Nanobody mutants against a DUF732 domain-containing protein

The target is a DUF732 domain-containing protein from Mycobacterium asiaticum, and the binder is a nanobody.

Target sequence: MTLQDHNYTKWLSESGVNYQGRVSTQWMIDQAHTTCSMLDQDPTPATYQATMARLVGGPGNFTQQEAKSTVYAAIQTYCHNHISLVFG
Starting nanobody: QVQLVESGGGLVQAGGSLRLSCAASGFTSSIDLMRWYRQAPGKEREWVAAIVGVLGSTYYADSVKGRFTISRDNAKNTVYLQMNSLKPEDTAVYYCNVFGSSGGVLLTDYWGQGTQVTVSA

In silico complex, binder last:
Amino acid sequence: MTLQDHNYTKWLSESGVNYQGRVSTQWMIDQAHTTCSMLDQDPTPATYQATMARLVGGPGNFTQQEAKSTVYAAIQTYCHNHISLVFG
Amino acid sequence: QVQLVESGGGLVQAGGSLRLSCAASGFTSSIDLMRWYRQAPGKEREWVAAIVGVLGSTYYADSVKGRFTISRDNAKNTVYLQMNSLKPEDTAVYYCNVFGSSGGVLLTDYWGQGTQVTVSA
Repeated sequence: MTLQDHNYTKWLSESGVNYQGRVSTQWMIDQAHTTCSMLDQDPTPATYQATMARLVGGPGNFTQQEAKSTVYAAIQTYCHNHISLVFG
Repeated sequence: QVQLVESGGGLVQAGGSLRLSCAASGFTSSIDLMRWYRQAPGKEREWVAAIVGVLGSTYYADSVKGRFTISRDNAKNTVYLQMNSLKPEDTAVYYCNVFGSSGGVLLTDYWGQGTQVTVSA
């Protein structure tokens, strides 16, 4: 686990995102990189909404609010250059 | 128990300055996202400025860049919006928003009630 990965898991915990028991920590890290890759390809509000929808429809059974908090932590940790999409 | 209390709005001449304050209490997360939005009559609410997380990085809409400054006083749990070189098109109700957590609860958007800013020609 990298220093970024450690910070990400810390911020997920601070955000109240309780994913353990549903999906692994590595799965969460992998999804954060997917979020960043999607936004790198297409940094639009539609793609930002899609990054949250993938989590809601995924194996973790995340709520909308859990997905929003997760994507915020992911962008802040791994792709801060896309953080303005969160402001909208 | 979360509270947001906005202040500092008013009437000002074009070219003037105002400082808005948002007193935020009850938040426990260090990752909080604090934002200002504005809504002019008949228009959709638009994002103005943000101050992000632990590092306190700041971001601005193009329309206010170089004129507005968002800042945060952690000791007072207060977010400020310093508005300089005001234009009539800055006239709006300004809203404070915090995407934050209280007591380990999931991050949630909290909104203030808004403060009116009116810029006369």

Structures and binding outcomes alike are computed from models, not measured, so every effect on binding described here is a prediction.

1. The first mutant carries one swap, L106->M, in the nanobody's CDR3. L106 rests against the target's G16, V17, Q65 and E66. The mutant underperforms the starting design in silico, so L106 stays. The model gives M106 no settled position. Both side chains are nonpolar and similar in size, and the contacts don't explain the loss.

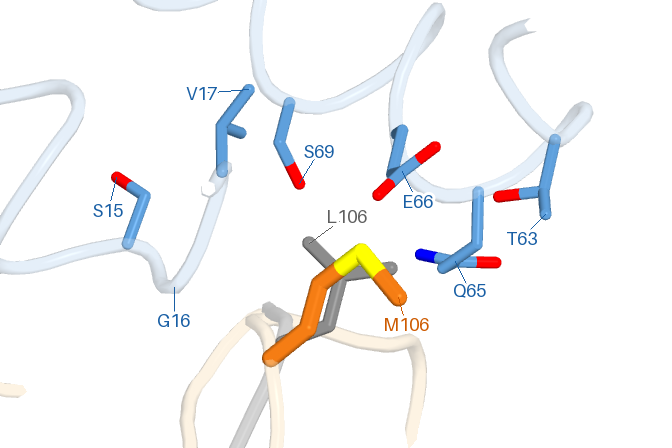
L106->M in close-up, with the old side chain in gray, the new one in orange and target residues including G16, V17, Q65 and E66 in blue. Here and below, any dashes link polar atoms that lie close in one sampled model; the text goes by what most predictions agree on, which may be fewer bonds.

2. The next swap is G104->P, also in CDR3, where G104 only grazes the target's G16. This mutant is disfavored by the calculation, and the starting design remains the best so far. P104 has no reliable placement. Proline is far stiffer than glycine, which may keep the loop from taking the shape it needs.

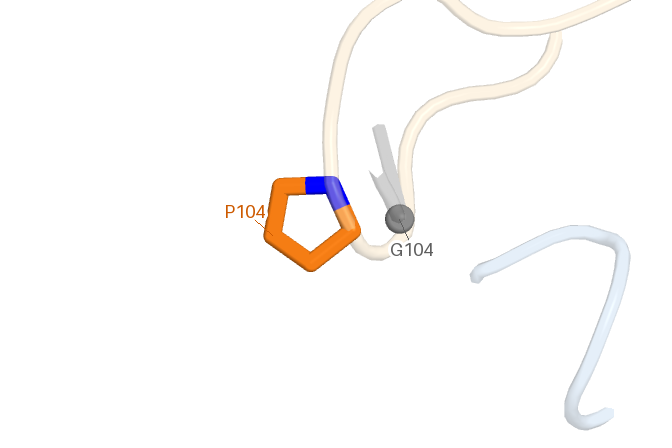
G104->P in close-up, laid onto the earlier design's pose, with no target residue near enough to be drawn.

3. Here three swaps come together: S30->Y + L33->N + L106->F. In CDR1, S30 hydrogen-bonds to the target's E14 and L33 lies against its Y72 and F87; in CDR3, L106 covers G16, V17, Q65 and E66. The combination is predicted to weaken binding and is not kept. None of the three new residues is placed with confidence. One likely contributor is N33, which puts a polar group where a nonpolar one met two aromatic rings, though the swaps cannot be judged separately.

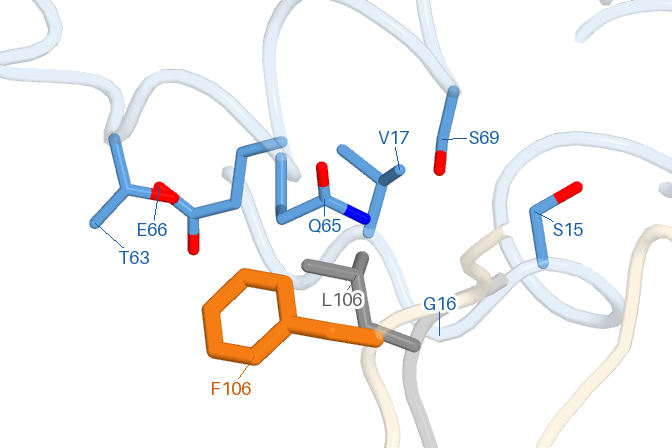
L106->F in close-up, laid onto the earlier design's pose, with target residues including G16, V17, Q65 and E66.

4. This mutant combines Y59->L + F99->H + V105->I. Y59 in CDR2 hydrogen-bonds to the target's H80 and sits against I83 and F87. F99 in CDR3 covers K68, S69 and Y72, while its neighbor V105 just brushes S15. The calculation finds the trio unfavorable, and the starting design stands. No new contact can be read with confidence. Leucine cannot make the hydrogen bond that tyrosine offers H80, which may be part of the cost.

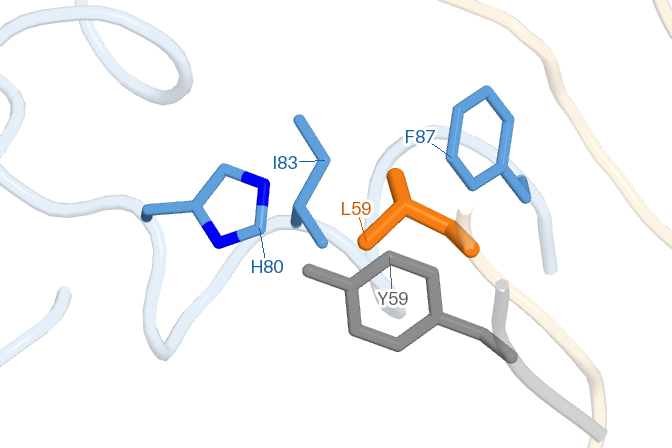
Y59->L in close-up, with the target's H80, I83 and F87.

5. The swaps are S30->P + A50->F + G104->D. S30 hydrogen-bonds to the target's E14, A50 in CDR2 touches F87, and G104 skims G16. Together they underperform the best design so far in silico and are dropped. The model is unsure where all three new side chains go. Phenylalanine is much larger than alanine, so crowding against F87 is a plausible cause, but not an isolated one.

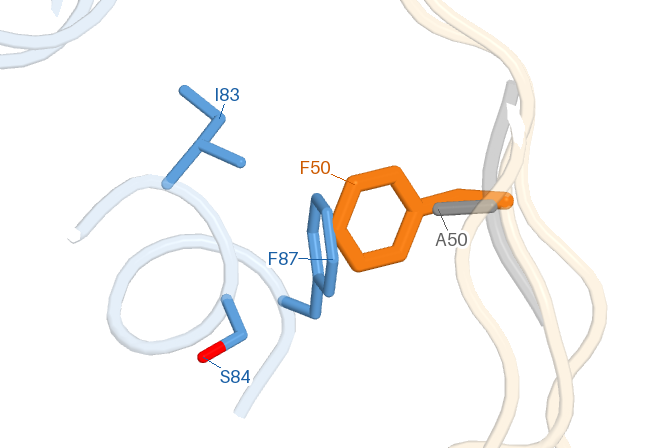
A50->F in close-up, laid onto the earlier design's pose, with the target's I83, S84 and F87.

6. Next come S30->G + G53->P + L106->E. S30 again supplies the hydrogen bond to the target's E14, G53 in CDR2 lightly touches Y72 and Q76, and L106 rests on G16, V17, Q65 and E66. The mutant is computed to be unfavorable, leaving the starting design in place. Its new contacts are unresolved. E106 would bring a negative charge toward the target's own acidic E66, a likely source of repulsion.

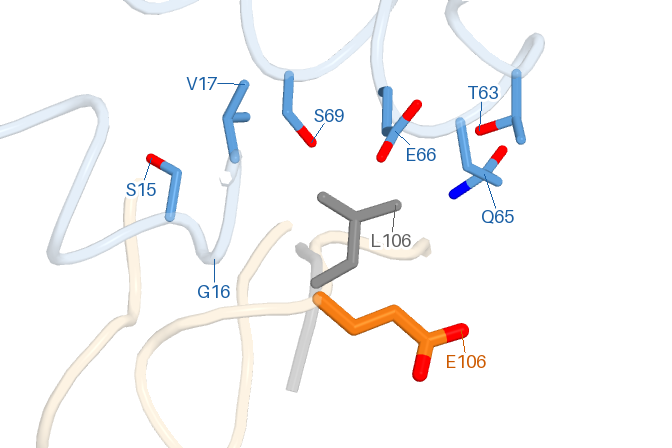
L106->E in close-up, laid onto the earlier design's pose, with target residues including G16, V17, Q65 and E66.

7. This mutant carries S30->R + V54->L + L106->G. S30 hydrogen-bonds to the target's E14, V54 in CDR2 has no steady contact with the target, and L106 covers G16, V17, Q65 and E66. The trio outperforms the starting design in silico and becomes the best design so far. R30 lies loosely near W11 and E14, and L54 still has no steady contact. G106 makes backbone-to-backbone hydrogen bonds with S15 and G16, and its backbone also bonds to Q65. Elsewhere, V105 gains a backbone hydrogen bond to Q65, and D32 now hydrogen-bonds to Y72 and sits against it. In exchange, I31 loses its contact with W11 and its backbone bond to Y72, and L107 loses its backbone bond with S15. With no side chain at 106, the loop may be able to come closer to the target, but the gain belongs to the three swaps jointly.

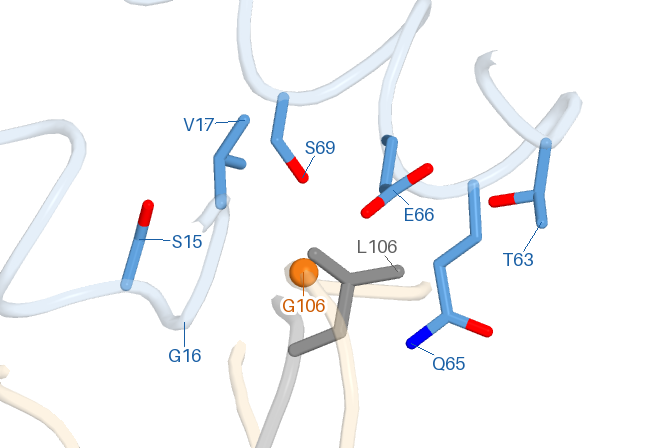
L106->G in close-up, with target residues including S15, G16, Q65 and E66.

8. On that new background, the swaps are Y59->I + T108->Y + D109->S. Y59 lies against the target's I83 and F87, T108 in CDR3 rests on Q65, and D109 forms a salt bridge with K68. Binding is predicted to weaken greatly, and the mutant is set aside. The replacements have no dependable positions. Serine carries no charge, so it cannot replace the salt bridge to K68, a probable part of the loss.

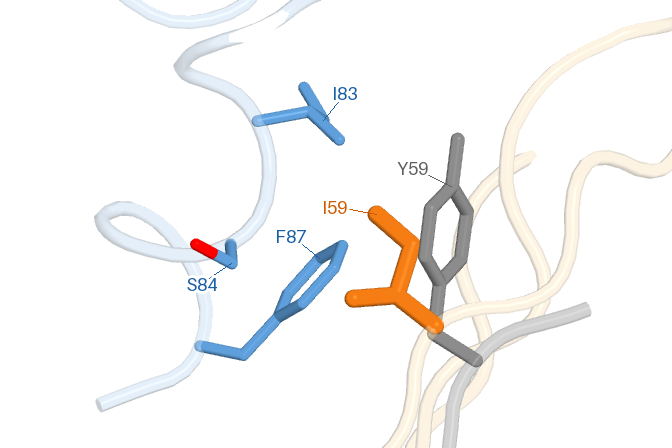
Y59->I in close-up, with the target's I83, S84 and F87.

9. S29->V + L33->R + F99->L are tried together. S29 in CDR1 grazes the target's E14, L33 sits against Y72 and F87, and F99 covers K68, S69 and Y72. The calculation strongly disfavors this mutant, so the best design so far is unchanged. Nothing firm can be said of the new contacts. R33 would put a charge where a nonpolar side chain met aromatic rings, which may explain some of the drop.

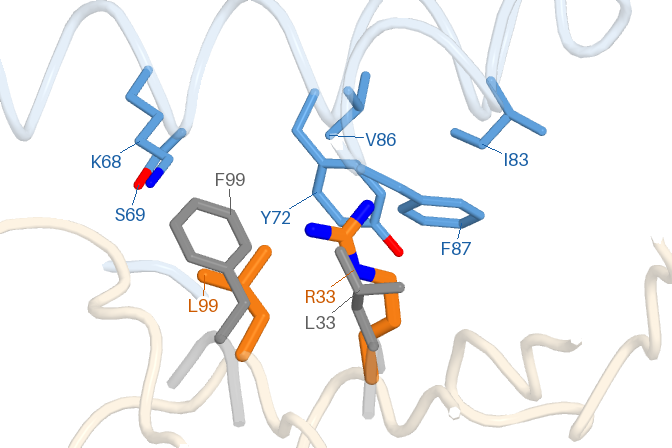
L33->R and F99->L in close-up, with target residues including K68, S69, Y72 and F87.

10. The swaps are G53->F + T108->V + D109->E. G53 barely reaches the target's Y72 and Q76, T108 rests on Q65, and D109 holds its salt bridge with K68. In silico the mutant falls far short of the best design so far and is not carried forward. The model leaves all three replacements uncertain. E109 keeps the negative charge, so lost charge is not the explanation there; the large ring of F53 in place of glycine may be too bulky near Y72 and Q76.

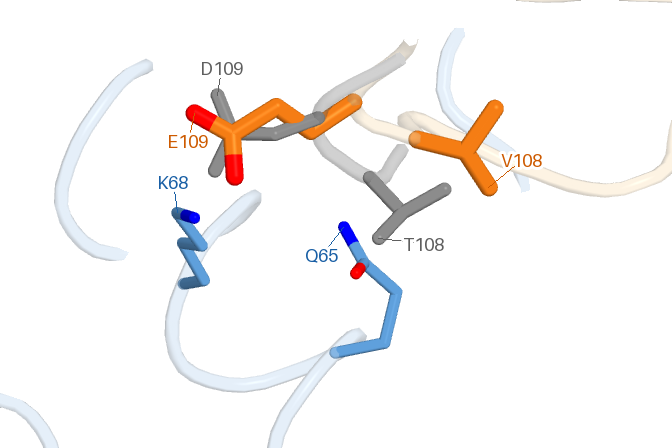
D109->E and T108->V in close-up, with the target's Q65 and K68.

11. A single swap, V52->I, is made in CDR2, where V52 lies against the target's I83 and F87. The calculation sees essentially no change, and V52 is retained. I52 touches the same two residues. Isoleucine is only slightly larger than valine and equally nonpolar, which fits the neutral result.

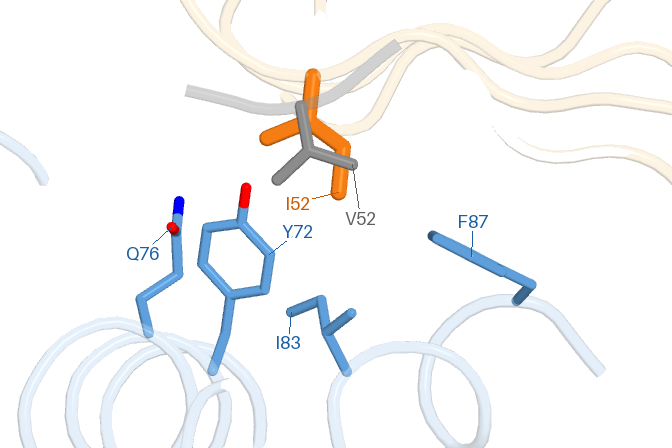
V52->I in close-up, with the target's Y72, Q76, I83 and F87.

12. Another single swap, V105->R, falls in CDR3. V105 makes a backbone hydrogen bond to the target's Q65 and rests on E66. The mutant is predicted to strengthen binding and is now the best design so far. R105 keeps both contacts and adds a salt bridge with E66, although it also lies near the target's like-charged R22. Meanwhile the binder's R35 loses its hydrogen bond to the backbone of F87. The attraction between opposite charges at E66 is the likely benefit.

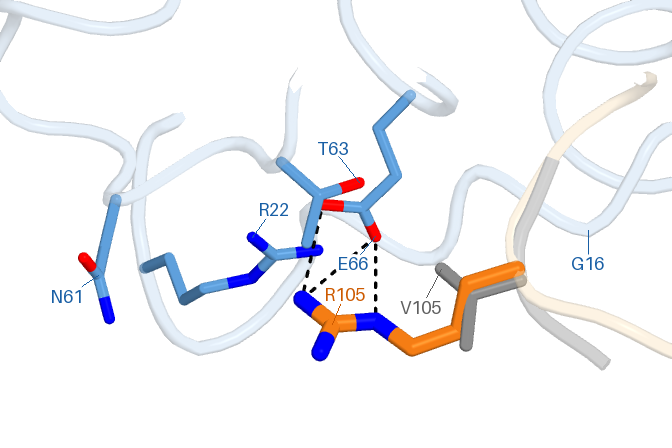
V105->R in close-up, with target residues including G16, R22 and E66.

13. This mutant has L33->P + R35->Y + Y59->I. L33 sits against the target's Y72 and F87. R35, also in CDR1, hydrogen-bonds to the backbone of V86 and lies on F87, despite its like charge near K68. Y59 hydrogen-bonds to H80 and touches I83 and F87. The set is computed to be highly unfavorable and is discarded. The new residues have no trustworthy placement. Isoleucine cannot replace tyrosine's hydrogen bond to H80, one possible factor among several.

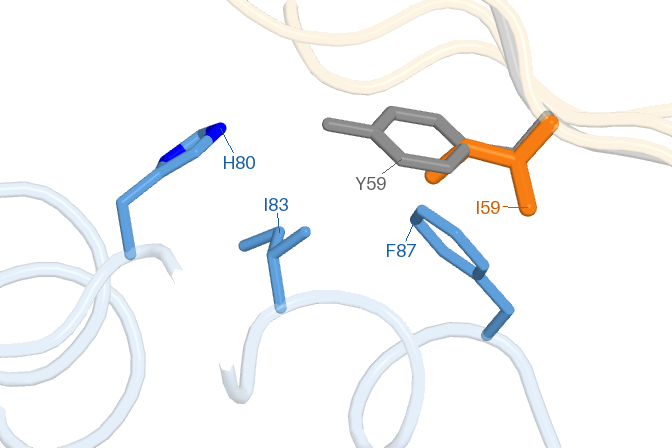
Y59->I in close-up, laid onto the earlier design's pose, with the target's H80, I83 and F87.

14. Three swaps, R35->N + T108->S + D109->R, are combined. R35 bonds to the target's V86 backbone and covers F87, T108 slightly touches Q65, and D109 pairs with K68. The mutant performs much worse in silico than the best design so far, which stays as it is. No replacement has a clear set of contacts. R109 would set a positive charge near the positive K68, turning attraction into probable repulsion.

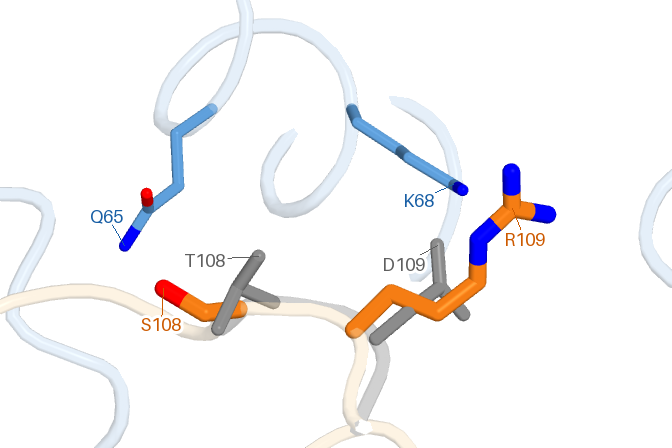
D109->R and T108->S in close-up, laid onto the earlier design's pose, with the target's Q65 and K68.

15. All three swaps are in CDR3: F99->T + R105->I + G106->A. F99 covers the target's K68 and Y72. R105 has its salt bridge with E66 and backbone bond to Q65, and G106 makes its backbone bonds with S15, G16 and Q65. The calculation puts this mutant far below the best design so far, and it goes no further. The model cannot settle the new side chains. Threonine is smaller than phenylalanine and has no aromatic ring, so poorer cover over Y72 is one likely reason.

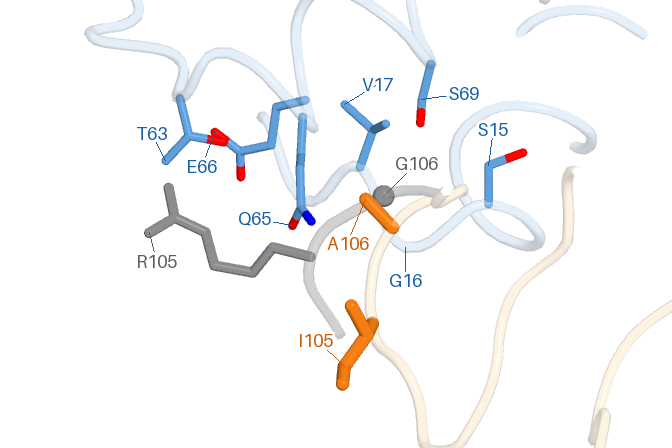
G106->A and R105->I in close-up, with target residues including S15, G16, Q65 and E66.

16. I31->M + G53->S + R105->G are introduced together. I31 and G53 have no steady contact with the target at this stage, while R105 has the salt bridge with E66, the backbone bond to Q65 and the like-charged neighbor R22. The trio is favored by the calculation and replaces the best design so far. M31 and S53 still make no steady contact. G105 gives up the salt bridge but forms a backbone-to-backbone hydrogen bond with G16. Nearby, L54 now rests on Q76 and L55 on H80, while D32 trades its earlier contacts with Y72 for a backbone hydrogen bond to the same residue. Removing the large side chain at 105 may let the loop backbone approach G16, but the three swaps are not separated.

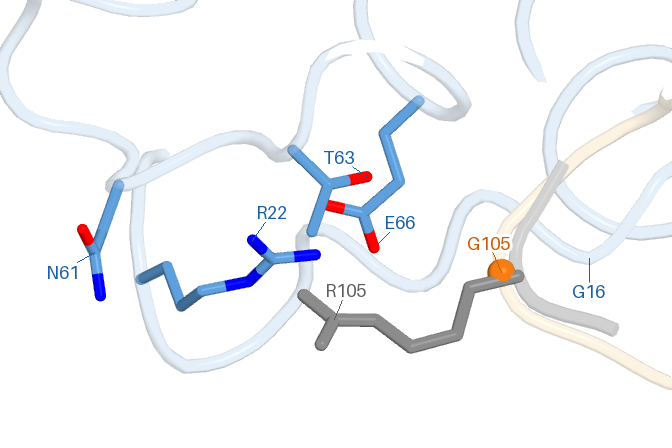
R105->G in close-up, with target residues including G16, R22 and E66.

17. The swaps are L33->F + A50->V + L54->F. L33 sits against the target's Y72 and F87, A50 touches F87, and L54 rests on Q76. Predicted binding drops sharply, and none of the swaps is kept. The new contacts remain unclear. Every replacement is larger than the residue it displaces, so overcrowding is a reasonable guess.

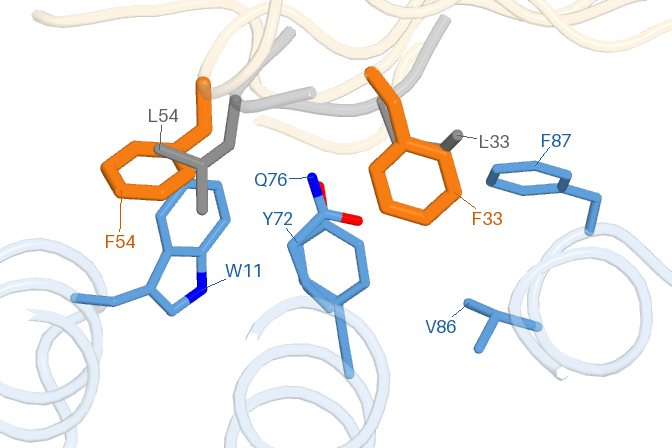
L33->F and L54->F in close-up, with target residues including Y72, Q76 and F87.

18. F99->V + G104->S + L107->G all change CDR3. F99 covers the target's K68 and Y72, G104 lightly meets G16 and Q65, and L107 lies against W11 and S15 while its backbone bonds to Q65 and S69. The mutant is strongly disfavored in silico, and the best design so far holds. The replacements are not confidently positioned. Glycine has no side chain to cover W11, which probably contributes.

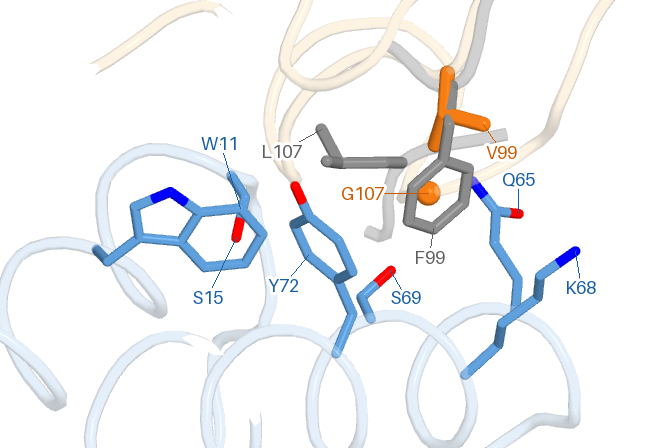
L107->G and F99->V in close-up, laid onto the earlier design's pose, with target residues including W11, S15, K68 and Y72.

19. One swap, R35->Y, is tested alone. R35 hydrogen-bonds to the backbone of the target's V86 and lies on F87, with K68's like charge nearby. The mutant greatly underperforms the best design so far, so R35 remains. Y35 has no clear placement. Tyrosine is shorter than arginine and uncharged, and may not make the same bond to V86; that contact seems to be worth more than the relief from K68's charge.

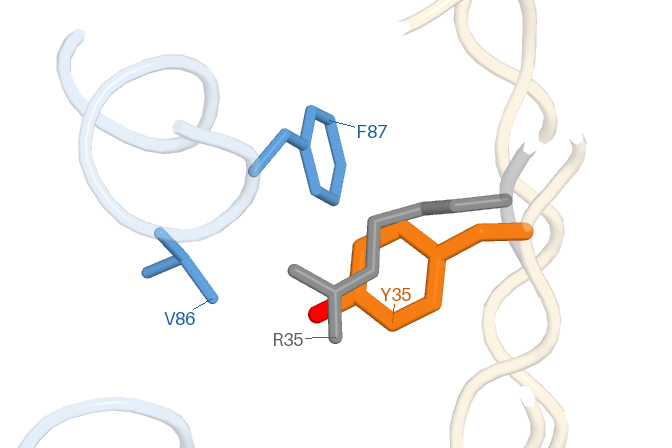
R35->Y in close-up, with the target's V86 and F87.

The overall best is the mutant from paragraph 16, predicted to bind far better than the starting design. It differs from the start by S30->R + I31->M + G53->S + V54->L + V105->G + L106->G. In its model, R30 forms a salt bridge with the target's E14.

Best nanobody: QVQLVESGGGLVQAGGSLRLSCAASGFTSRMDLMRWYRQAPGKEREWVAAIVSLLGSTYYADSVKGRFTISRDNAKNTVYLQMNSLKPEDTAVYYCNVFGSSGGGGLTDYWGQGTQVTVSA

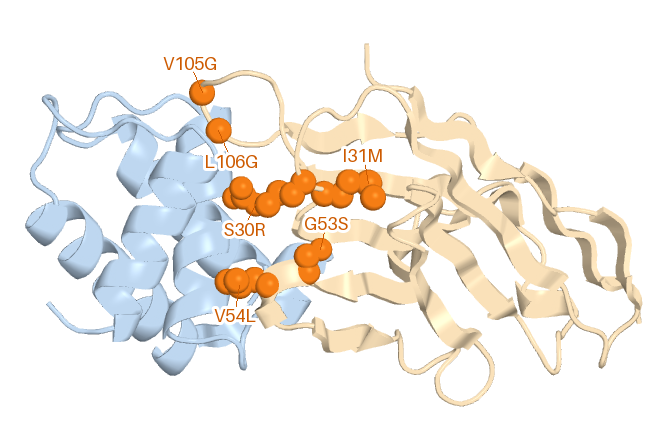
The whole complex, with the target in pale blue, the nanobody in pale orange and the side chains that differ from the start as orange spheres.

What does this target want from a binder? The predictions favor arginine at binder position 35, holding the backbone of V86 and lying on F87; the lone swap to tyrosine makes this the clearest lesson. Around it, the models favor nonpolar cover for the target's Y72, I83 and F87: leucine at 33, a small alanine at 50, and valine or isoleucine at 52. Tyrosine at 59 and phenylalanine at 99 also look worth keeping, as does aspartate at 109, facing K68. The evidence at 33, 50, 59, 99 and 109 comes only from combined swaps, so it is suggestive.

In CDR3, the best design has glycines at 105 and 106, whose backbones bond with S15, G16 and Q65. Both arrived in combinations, but every other residue tried at 106 in place of the one then present scored poorly. At 105, arginine helps when swapped in alone, so a positive charge facing E66 is a workable alternative. L107 is best left to cover W11, and G104 is best left as glycine, since proline there is unfavorable even alone. Arginine at 30, opposite E14, is promising but was never isolated.

The predictions advise against bulky side chains at 50 and 53, polar or charged ones at 33, a negative charge near E66, and a positive one at 109 beside K68.